Reading a minibinder's interface with a HIT domain protein

The surface this binder covers is made mostly of loops, with a few strand and helix residues among them, and it mixes aromatic, aliphatic and charged side chains. It belongs to a HIT domain-containing protein from the Microgenomates group. The binder, 92 residues long, meets it mainly through its second and third helices.

Target sequence: MDNCIFCRIVAGRSPSYKVYEDDNFLGILDIYPRVKGHSLVFPKKHYRWVYDVPNFGKYWEAVLKLTKAMRKAMSPSFVTYVTHGLQVPHAHIHVLPRTEGDTSFVPEAKSFPKEEMTEIAEKIYKEVIA

Starting binder: RSEEELEELFRKQFDKEIKAFEKKVAKGDKEAERVLKLALKNKEKFLKEFAKVAKNFIESFGGDFSEEIAEDVFVYMFMNQLDFLLFLEENQ

The two are predicted to dock like this:
Amino acid sequence: MDNCIFCRIVAGRSPSYKVYEDDNFLGILDIYPRVKGHSLVFPKKHYRWVYDVPNFGKYWEAVLKLTKAMRKAMSPSFVTYVTHGLQVPHAHIHVLPRTEGDTSFVPEAKSFPKEEMTEIAEKIYKEVIA
Amino acid sequence: RSEEELEELFRKQFDKEIKAFEKKVAKGDKEAERVLKLALKNKEKFLKEFAKVAKNFIESFGGDFSEEIAEDVFVYMFMNQLDFLLFLEENQ
């Protein structure tokens, strides 16, 4: 869909920090992340909700592959997932690598320098394709 | 483009999004009312941080954005932050 930001990223019309890709799914860094490495995994085809994706299990397998890569690249204490998406109507799963002692439900969003964003995206992606 | 130029562009885009939510509120949309309240409460913080984030993002990809790409980046950040703020308010 032309007015959907995720569809536009899939079409190459907007840039992104890619961290995962297969035939059906794309993973990118959130550009205004809640934690360093905060990623989004979404179907390349437009579906409104995560449970509308025809191969729900394969969707979560893609998320798991990214999670394992993220664990190797960043050594987070744990990883959490959020599927809430009322204002962005294209199915997406937030993948949140968390640090020890982080007791918040979702941390406050913050900006990171471009060098850190580029570096972490490259580290994660290398582990995905390894 | 400078952060100040991006902030000015984003202020215009923010006003567009607010007007869209105001139309929904006029039709009785209670969720849109909550979103509008959260957006207005966070306006200056969003504009400042979004401009900074967008500047860094532009630099990562080797240059300047078209206005269309800058608008996409704004809408993404705006809507995504509102999703989280609505969620956090409901679970407090």
């Amino acid at each position: 869909m032309d007015n959907c930001i995720f569809c536009r990223i899939v079409a190459g019309r907007s840039p992104s920090y890619k961290v995962y890709e297969d035939d059906n799914f794309l993973g990118i860094l959130d550009i205004y992340p809640r934690v360093k490495g905060h990623s989004l995994v979404f179907p390349k085809k437009h579906y409104r909700w995560v449970y509308d994706v025809p191969n729900f299990g394969k969707y979560w397998e893609a998320v798991l592959k990214l999670t394992k890569a993220m664990r190797k690249a960043m050594s987070p204490s744990f990883v959490t997932y959020v599927t809430h998406g009322l204002q962005v109507p294209h199915a997406h799963i937030h993948v949140l690598p968390r640090t020890e002692g982080d007791t918040s439900f979702v941390p406050e969003a913050k900006s990171f320098p471009k060098e850190e964003m580029t570096e972490i995206a490259e580290k994660i992606y290398k582990e995905v394709i390894a | 483009r400078s952060e100040e130029e991006l902030e000015e562009l984003f202020r215009k885009q923010f006003d567009k999004e607010i007007k869209a939510f105001e139309k929904k509120v006029a039709k009785g949309d209670k969720e849109a009312e909550r979103v509008l309240k959260l957006a207005l409460k966070n306006k200056e913080k969003f504009l400042k941080e979004f401009a900074k984030v967008a500047k860094n993002f532009i630099e990562s990809f080797g240059g300047d954005f078209s206005e269309e790409i800058a608008e996409d980046v704004f809408v993404y950040m705006f809507m995504n932050q509102l999703d989280f703020l609505l969620f956090l308010e409901e679970n407090q």

Every structure and outcome here comes from computer modelling, and none is measured. Each step mutates the reference, meaning the best binder so far, and is compared with it.

1. Could V53A weaken the interaction with the target? Binder V53, on helix 2, rests against target I31, Y32 and S111. Prediction: unlikely; it should strengthen it. Alanine keeps only the Y32 contact, while binder N56 and D83 gain hydrogen bonds to the backbone of target F112 and V88, respectively. A smaller side chain may let the helix settle closer. This variant becomes the reference.

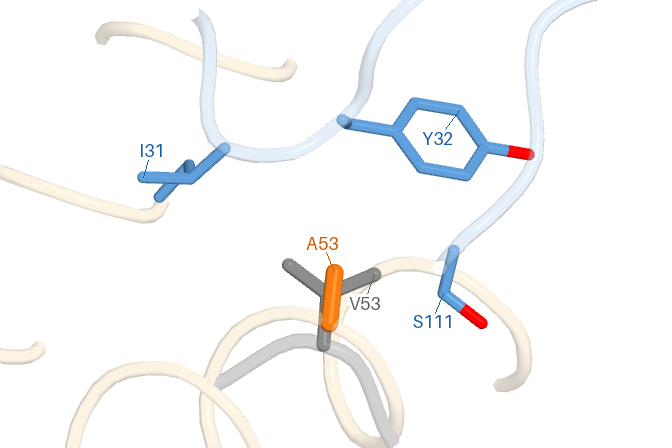
V53A beside target I31, Y32 and S111, with the old side chain gray, the new one orange and target residues blue. Here and below, any dashes link polar atoms that lie close in one sampled model; the text counts only contacts that most of the models share.

2. Weaker or stronger: the binder with F21W and F84A? Binder F21, on helix 1, grazes target Q87, while F84, on helix 3, lies against target R34, V82, H84, H94 and V106. Prediction: much weaker. Tryptophan still only grazes Q87, alanine hardly reaches R34 and V106, and binder D83 loses its bond to target V88. An emptied pocket is the likely cause, though the mutations are not tested separately. The reference stays.

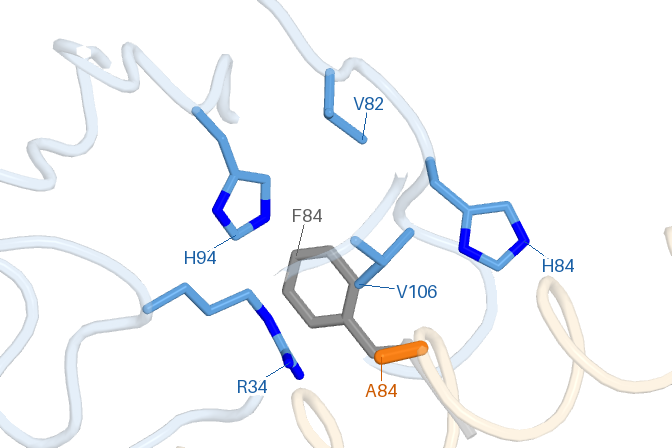
F84A among target R34, V82, H84, H94 and V106.

3. If the variant with S60A and F84W were made, would it lose grip on the target? Binder S60, on helix 2, touches and hydrogen-bonds to target Y17, and F84 occupies the pocket just described. Prediction: no, its grip should tighten. Alanine stays against Y17 without the bond, and tryptophan keeps the phenylalanine's contacts and adds target H38. The larger ring plausibly fills the pocket better, but the gain belongs to the pair. Both mutations enter the reference.

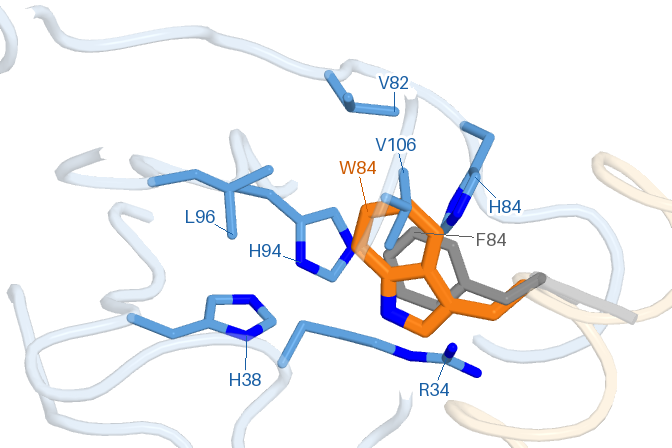
F84W among target R34, H38, V82, H84, H94, L96 and V106.

4. Is the variant with N80D and D83K predicted to bind better or worse than the reference? On helix 3, binder N80 brushes target D30, V88 and H94, while D83 hydrogen-bonds to the backbone of target L86, Q87 and V88. Prediction: far worse, with no reliable placement on the target. Lysine cannot accept hydrogen bonds from backbone amides as aspartate can, and a new acid near target D30 may be repelled. Neither mutation is kept.

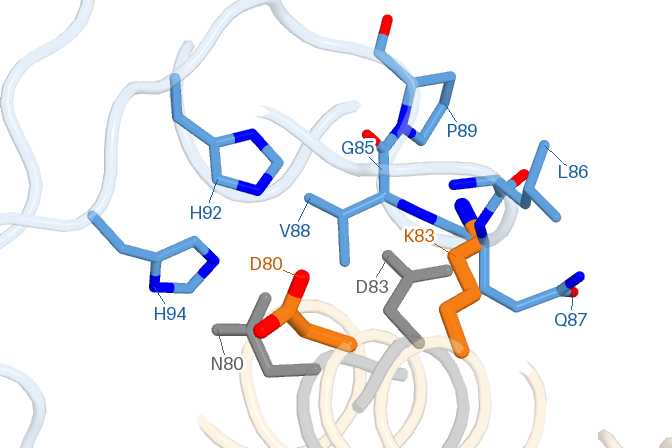
D83K and N80D laid onto the reference's pose, near target G85, L86, Q87, V88 and H94.

5. Do E49D, A60G and F65D affect how the binder holds the target? Binder E49 and A60, on helix 2, touch target Y32 and Y17 respectively, and F65, in a loop, covers target P15. Prediction: they seem to; modelled binding weakens greatly. D49 gains a hydrogen bond to Y32, but G60 only skims the surface and D65 leaves it. Lost nonpolar contact and a more flexible helix could both contribute. The reference stands.

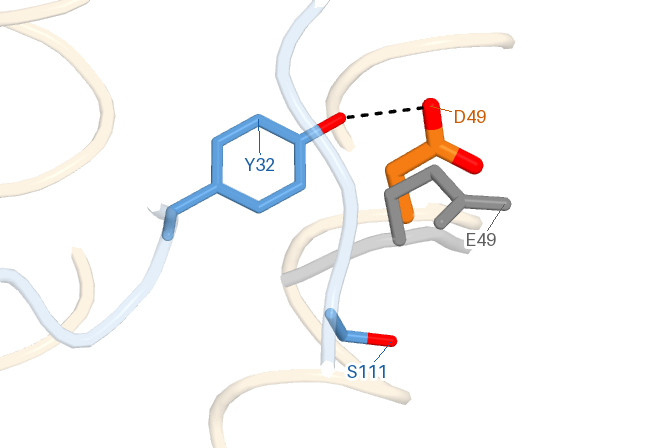
E49D beside target Y32 and S111.

6. Could A53G with L86Q weaken the interaction? Binder A53 touches target Y32, and the binder's L86, on helix 3, brushes the target's L86 and Q87. Prediction: yes, it likely weakens it. Glycine's backbone hydrogen-bonds to target S111 and glutamine bonds to target Q87, but the contact between position 53 and Y32 is gone. Perhaps that position needs a small side chain yet cannot spare its methyl group, although L86Q may also be responsible. Both are dropped.

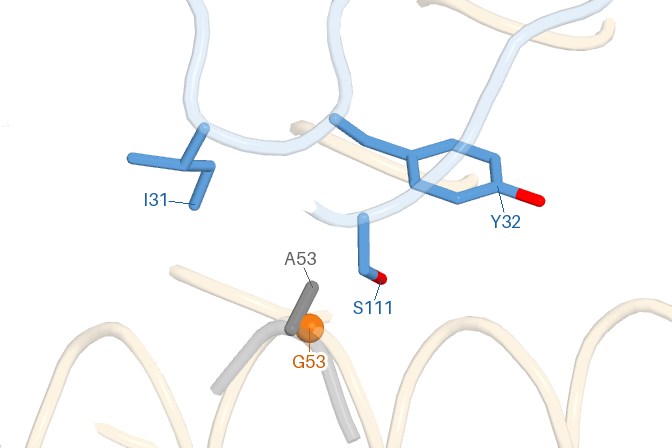
A53G near target I31, Y32 and S111.

7. Weaker or stronger: the binder with N56V, L82I and L86I? Binder N56 bonds to the backbone of target F112, while binder L82 and L86 sit lightly by target Q87, the latter also by the target's L86. Prediction: neither. Valine now meets target K114, and the isoleucines meet target Q87 and L86. The added packing may simply offset the lost hydrogen bond. The reference is unchanged.

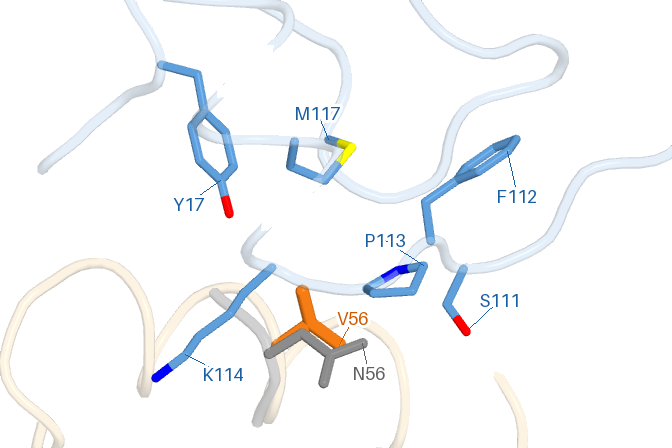
N56V near target Y17, S111, F112, P113 and K114.

8. If the F61S variant were made, would it lose grip? Binder F61, on helix 2, lies across target P15, S16 and Y17. Prediction: yes, its grip should loosen. Serine reaches only P15. A broad ring probably suits this stretch because it can cover proline and tyrosine together, which a small polar group cannot. Phenylalanine stays.

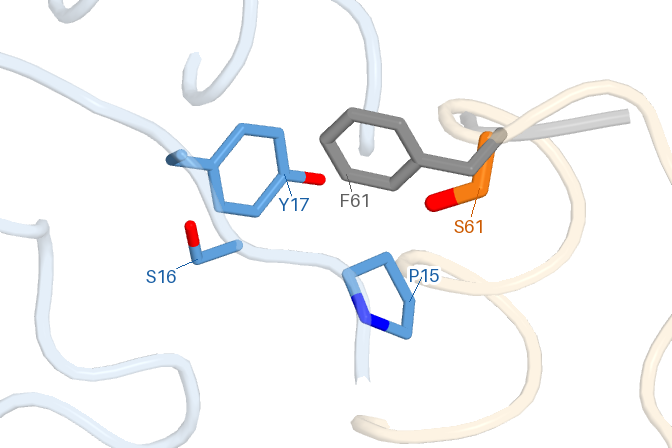
F61S beside target P15, S16 and Y17.

9. Is the V35A variant expected to bind better or worse than the reference? Binder V35, on helix 2, leans on target Q87. Prediction: neither, it is about the same. Alanine scarcely reaches Q87, which suggests that this contact contributes little. The reference keeps valine.

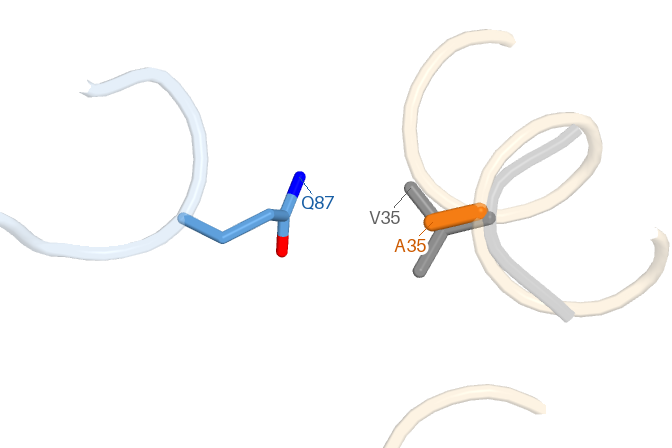
V35A beside target Q87.

10. Does E31D affect predicted binding? Binder E31, also on helix 2, hydrogen-bonds to target Q87. Prediction: it does not appear to. The shorter aspartate makes no lasting contact with the target. Water can probably replace such a bond at little cost. The reference keeps glutamate.

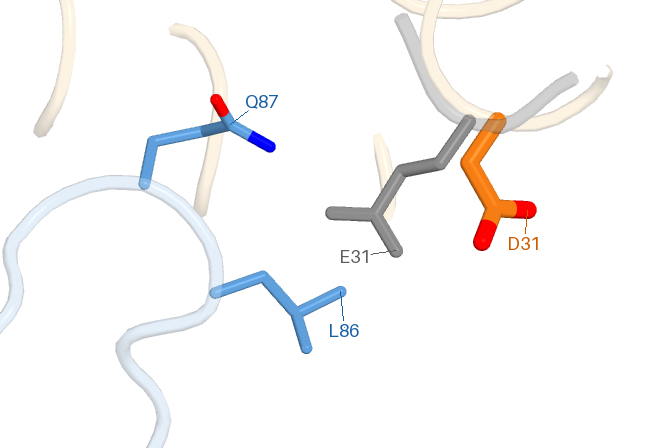
E31D near target L86 and Q87.

11. Could F57D, D83E and L85F together weaken the interaction? Binder F57, on helix 2, covers target P15, S16, Y17 and I31; D83 grips the loop from target G85 to V88; and L85, on helix 3, has no regular partner on the target. Prediction: yes, likely by a great deal, and no trustworthy bound arrangement emerges. A charge in place of a buried ring is usually costly, and glutamate may be too long for the loop, but the effects cannot be separated. None is kept.

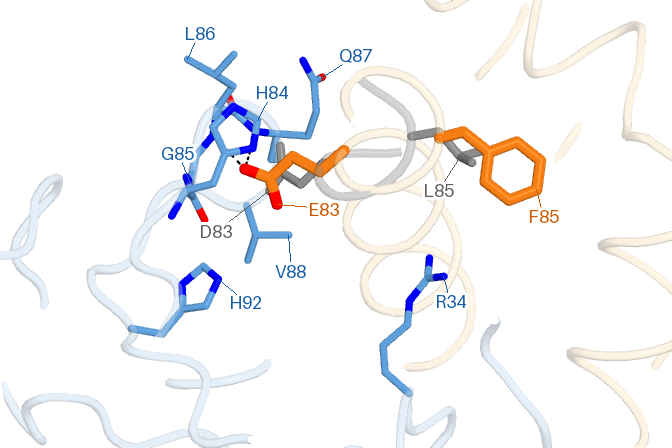
D83E and L85F near target R34, H84, G85, L86, Q87 and V88.

12. Weaker or stronger: the binder with V73I, M79Q and L88I? All lie on helix 3, where V73 grazes target I31, M79 touches target Q87 and L88 touches target V106. Prediction: stronger. I73 reaches target I5, Q79 spans Q87 and V88, and I88 stays on V106. Binder F87 also gains contact with target V82 and V106. These modest changes seem to make a snugger fit, though none can be credited alone. All three join the reference.

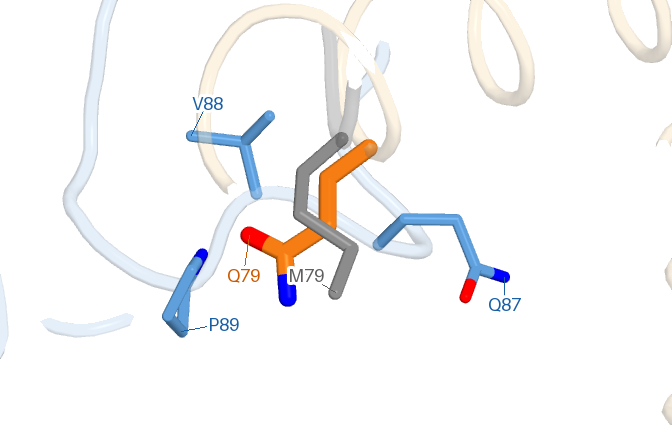
M79Q beside target Q87, V88 and P89.

13. If the variant with D64N and I69E were made, would it lose grip? Binder D64, in a loop, keeps clear of the target, and I69, on helix 3, skims target R13 and S14. Prediction: no, its grip should stay about the same. N64 remains clear, E69 only brushes R13, and binder E68 loses its salt bridge to target R8. This edge of the interface appears forgiving. The reference holds.

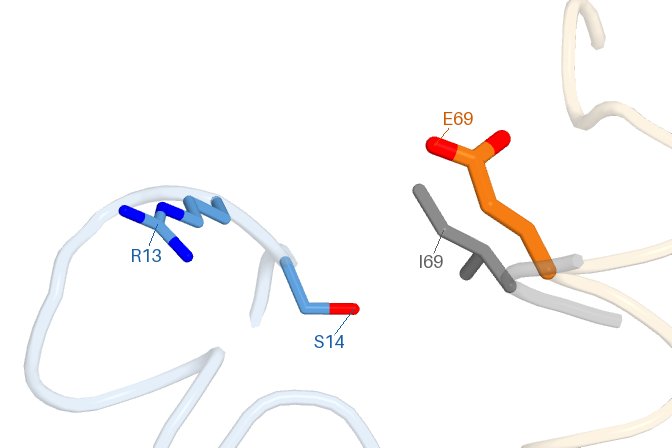
I69E near target R13 and S14.

14. Is the variant with E49L and Q81K predicted to bind better or worse? Binder E49 and Q81 both touch target Y32, and Q81, on helix 3, also hydrogen-bonds to target R34. Prediction: far worse. Both new residues still touch Y32, but lysine brings a positive charge close to R34, and binder K45 loses its salt bridge to target E108. Repulsion and the loss of glutamine's bond are plausible causes, with leucine's share unknown. Both are discarded.

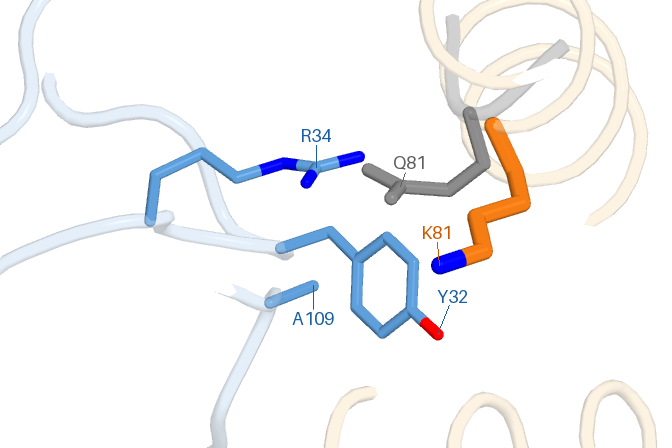
Q81K near target Y32, R34 and A109.

15. Does Q81E alone affect predicted binding? Again, binder Q81 touches target Y32 and bonds to R34. Prediction: it seems to; computed binding weakens. Glutamate keeps the Y32 contact and forms a salt bridge with R34, while binder E68 and D72 pack less against target R8. Since neither charge fares well here, the site may be too sheltered to repay stripping water from a charged group. Glutamine stays.

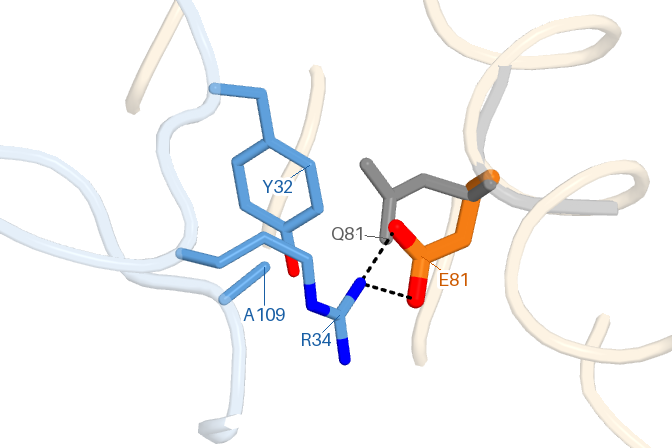
Q81E near target Y32, R34 and A109.

16. Could L85V weaken the interaction? Binder L85 makes no sustained contact with the target. Prediction: yes, it likely does. Valine makes none either, but binder E68 and D72 lose packing with target R8, and F87 with target V82. Direct contacts at position 85 do not explain this; leucine may support the binder's own fold, and it is retained.

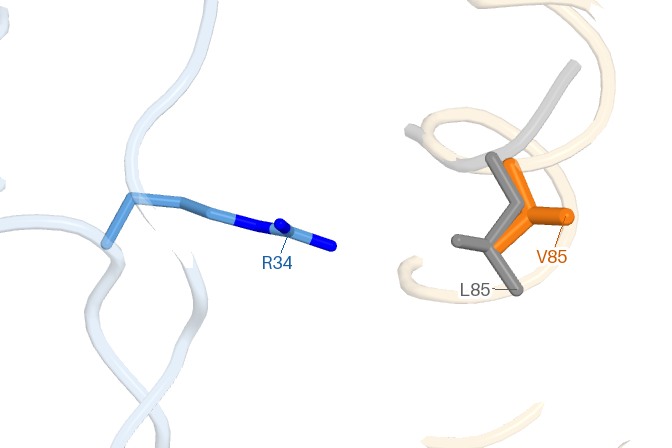
L85V with target R34 nearby.

17. Weaker or stronger: the binder with A70I? Binder A70, on helix 3, stays off the target. Prediction: neither. Isoleucine stays off it too, and although binder D72 gains contact with target I5, the extra bulk seems to matter little. The reference keeps alanine.

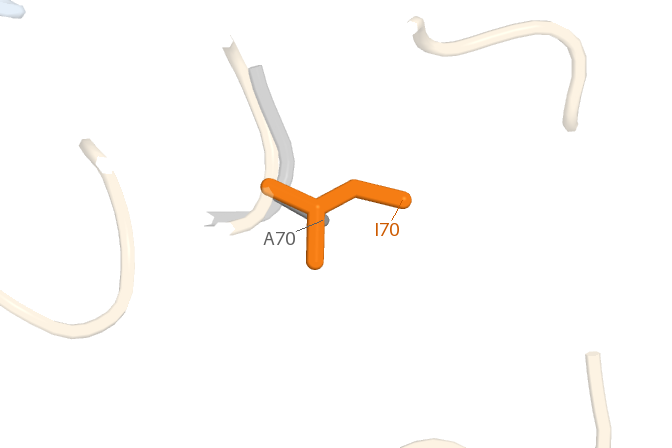
A70I, with no target residue close enough to draw.

18. If D64N were made alone, would the binder lose grip? Binder D64 sits in its loop without a target partner. Prediction: no, its grip should be much the same. Asparagine also finds no partner, and binder E68 merely loses some packing with target R8. The charge at position 64 appears unimportant, and the reference stays.

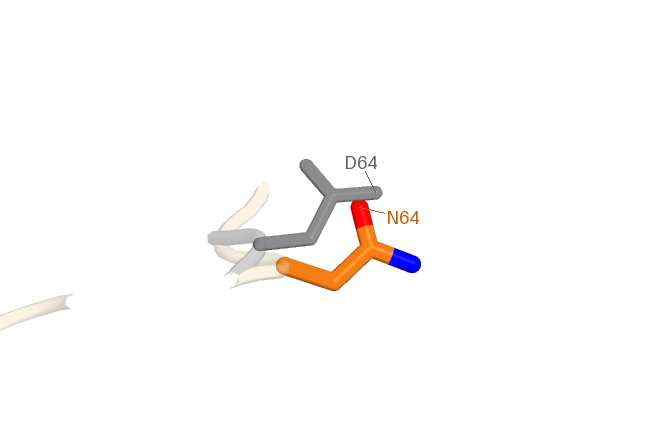
D64N, with no target residue within drawing range.

19. Is the L85M variant expected to bind better or worse? Binder L85, as before, has no steady hold on the target. Prediction: worse. Methionine has none either, yet binder F87 slips off target V82 and V106, and binder N91 off target F105. As with valine, the effect looks indirect, perhaps through the positioning of helix 3. Leucine stays.

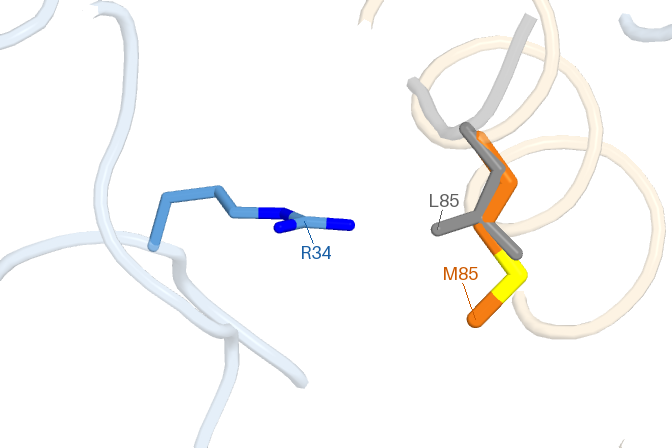
L85M with target R34 nearby.

The best design is the reference from step 12, carrying V53A, S60A, V73I, M79Q, F84W and L88I. Its modelled interface is confident, and it is predicted to bind far better than the starting binder.

Final binder: RSEEELEELFRKQFDKEIKAFEKKVAKGDKEAERVLKLALKNKEKFLKEFAKAAKNFIEAFGGDFSEEIAEDIFVYMFQNQLDWLLFIEENQ

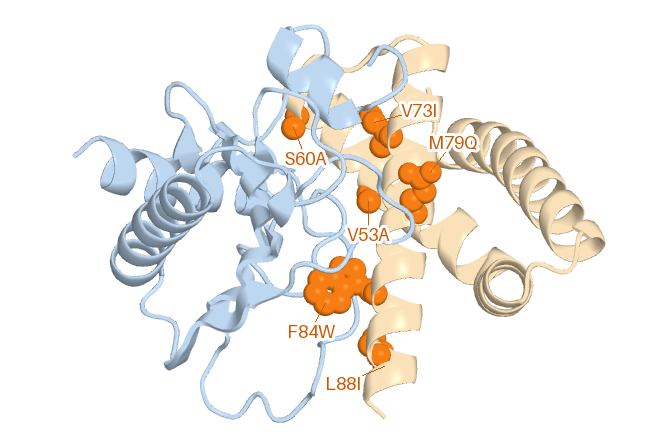
The final complex, with the target pale blue, the binder pale orange and the side chains that differ from the start as orange spheres.

So what does this target want? The predictions favor aromatic cover over target P15 to Y17, supplied by binder F57, F61 and F65, with F61 the one tested alone. They favor a large ring at binder 84, in the pocket lined by target R34, H38, V82, H84 and H94, and alanine at binder 53 against target Y32. The best design also has alanine at 60, isoleucine at 73 and 88, and glutamine at 79, each gained in combination. Binder Y76, which bonds to target D30, and F87 make broad contacts but are never varied.

Among polar positions, the predictions favor aspartate at binder 83 for the backbone of target L86 to V88, and neutral glutamine at 81 beside target R34. Leucine at 85 is preferred even without a target contact, whereas binder positions 31, 35, 64, 69 and 70 tolerate the changes tried. The predictions argue against shrinking the interface rings or charging position 81 and, less directly, against glycine in helix 2 or an acid at 80 facing target D30.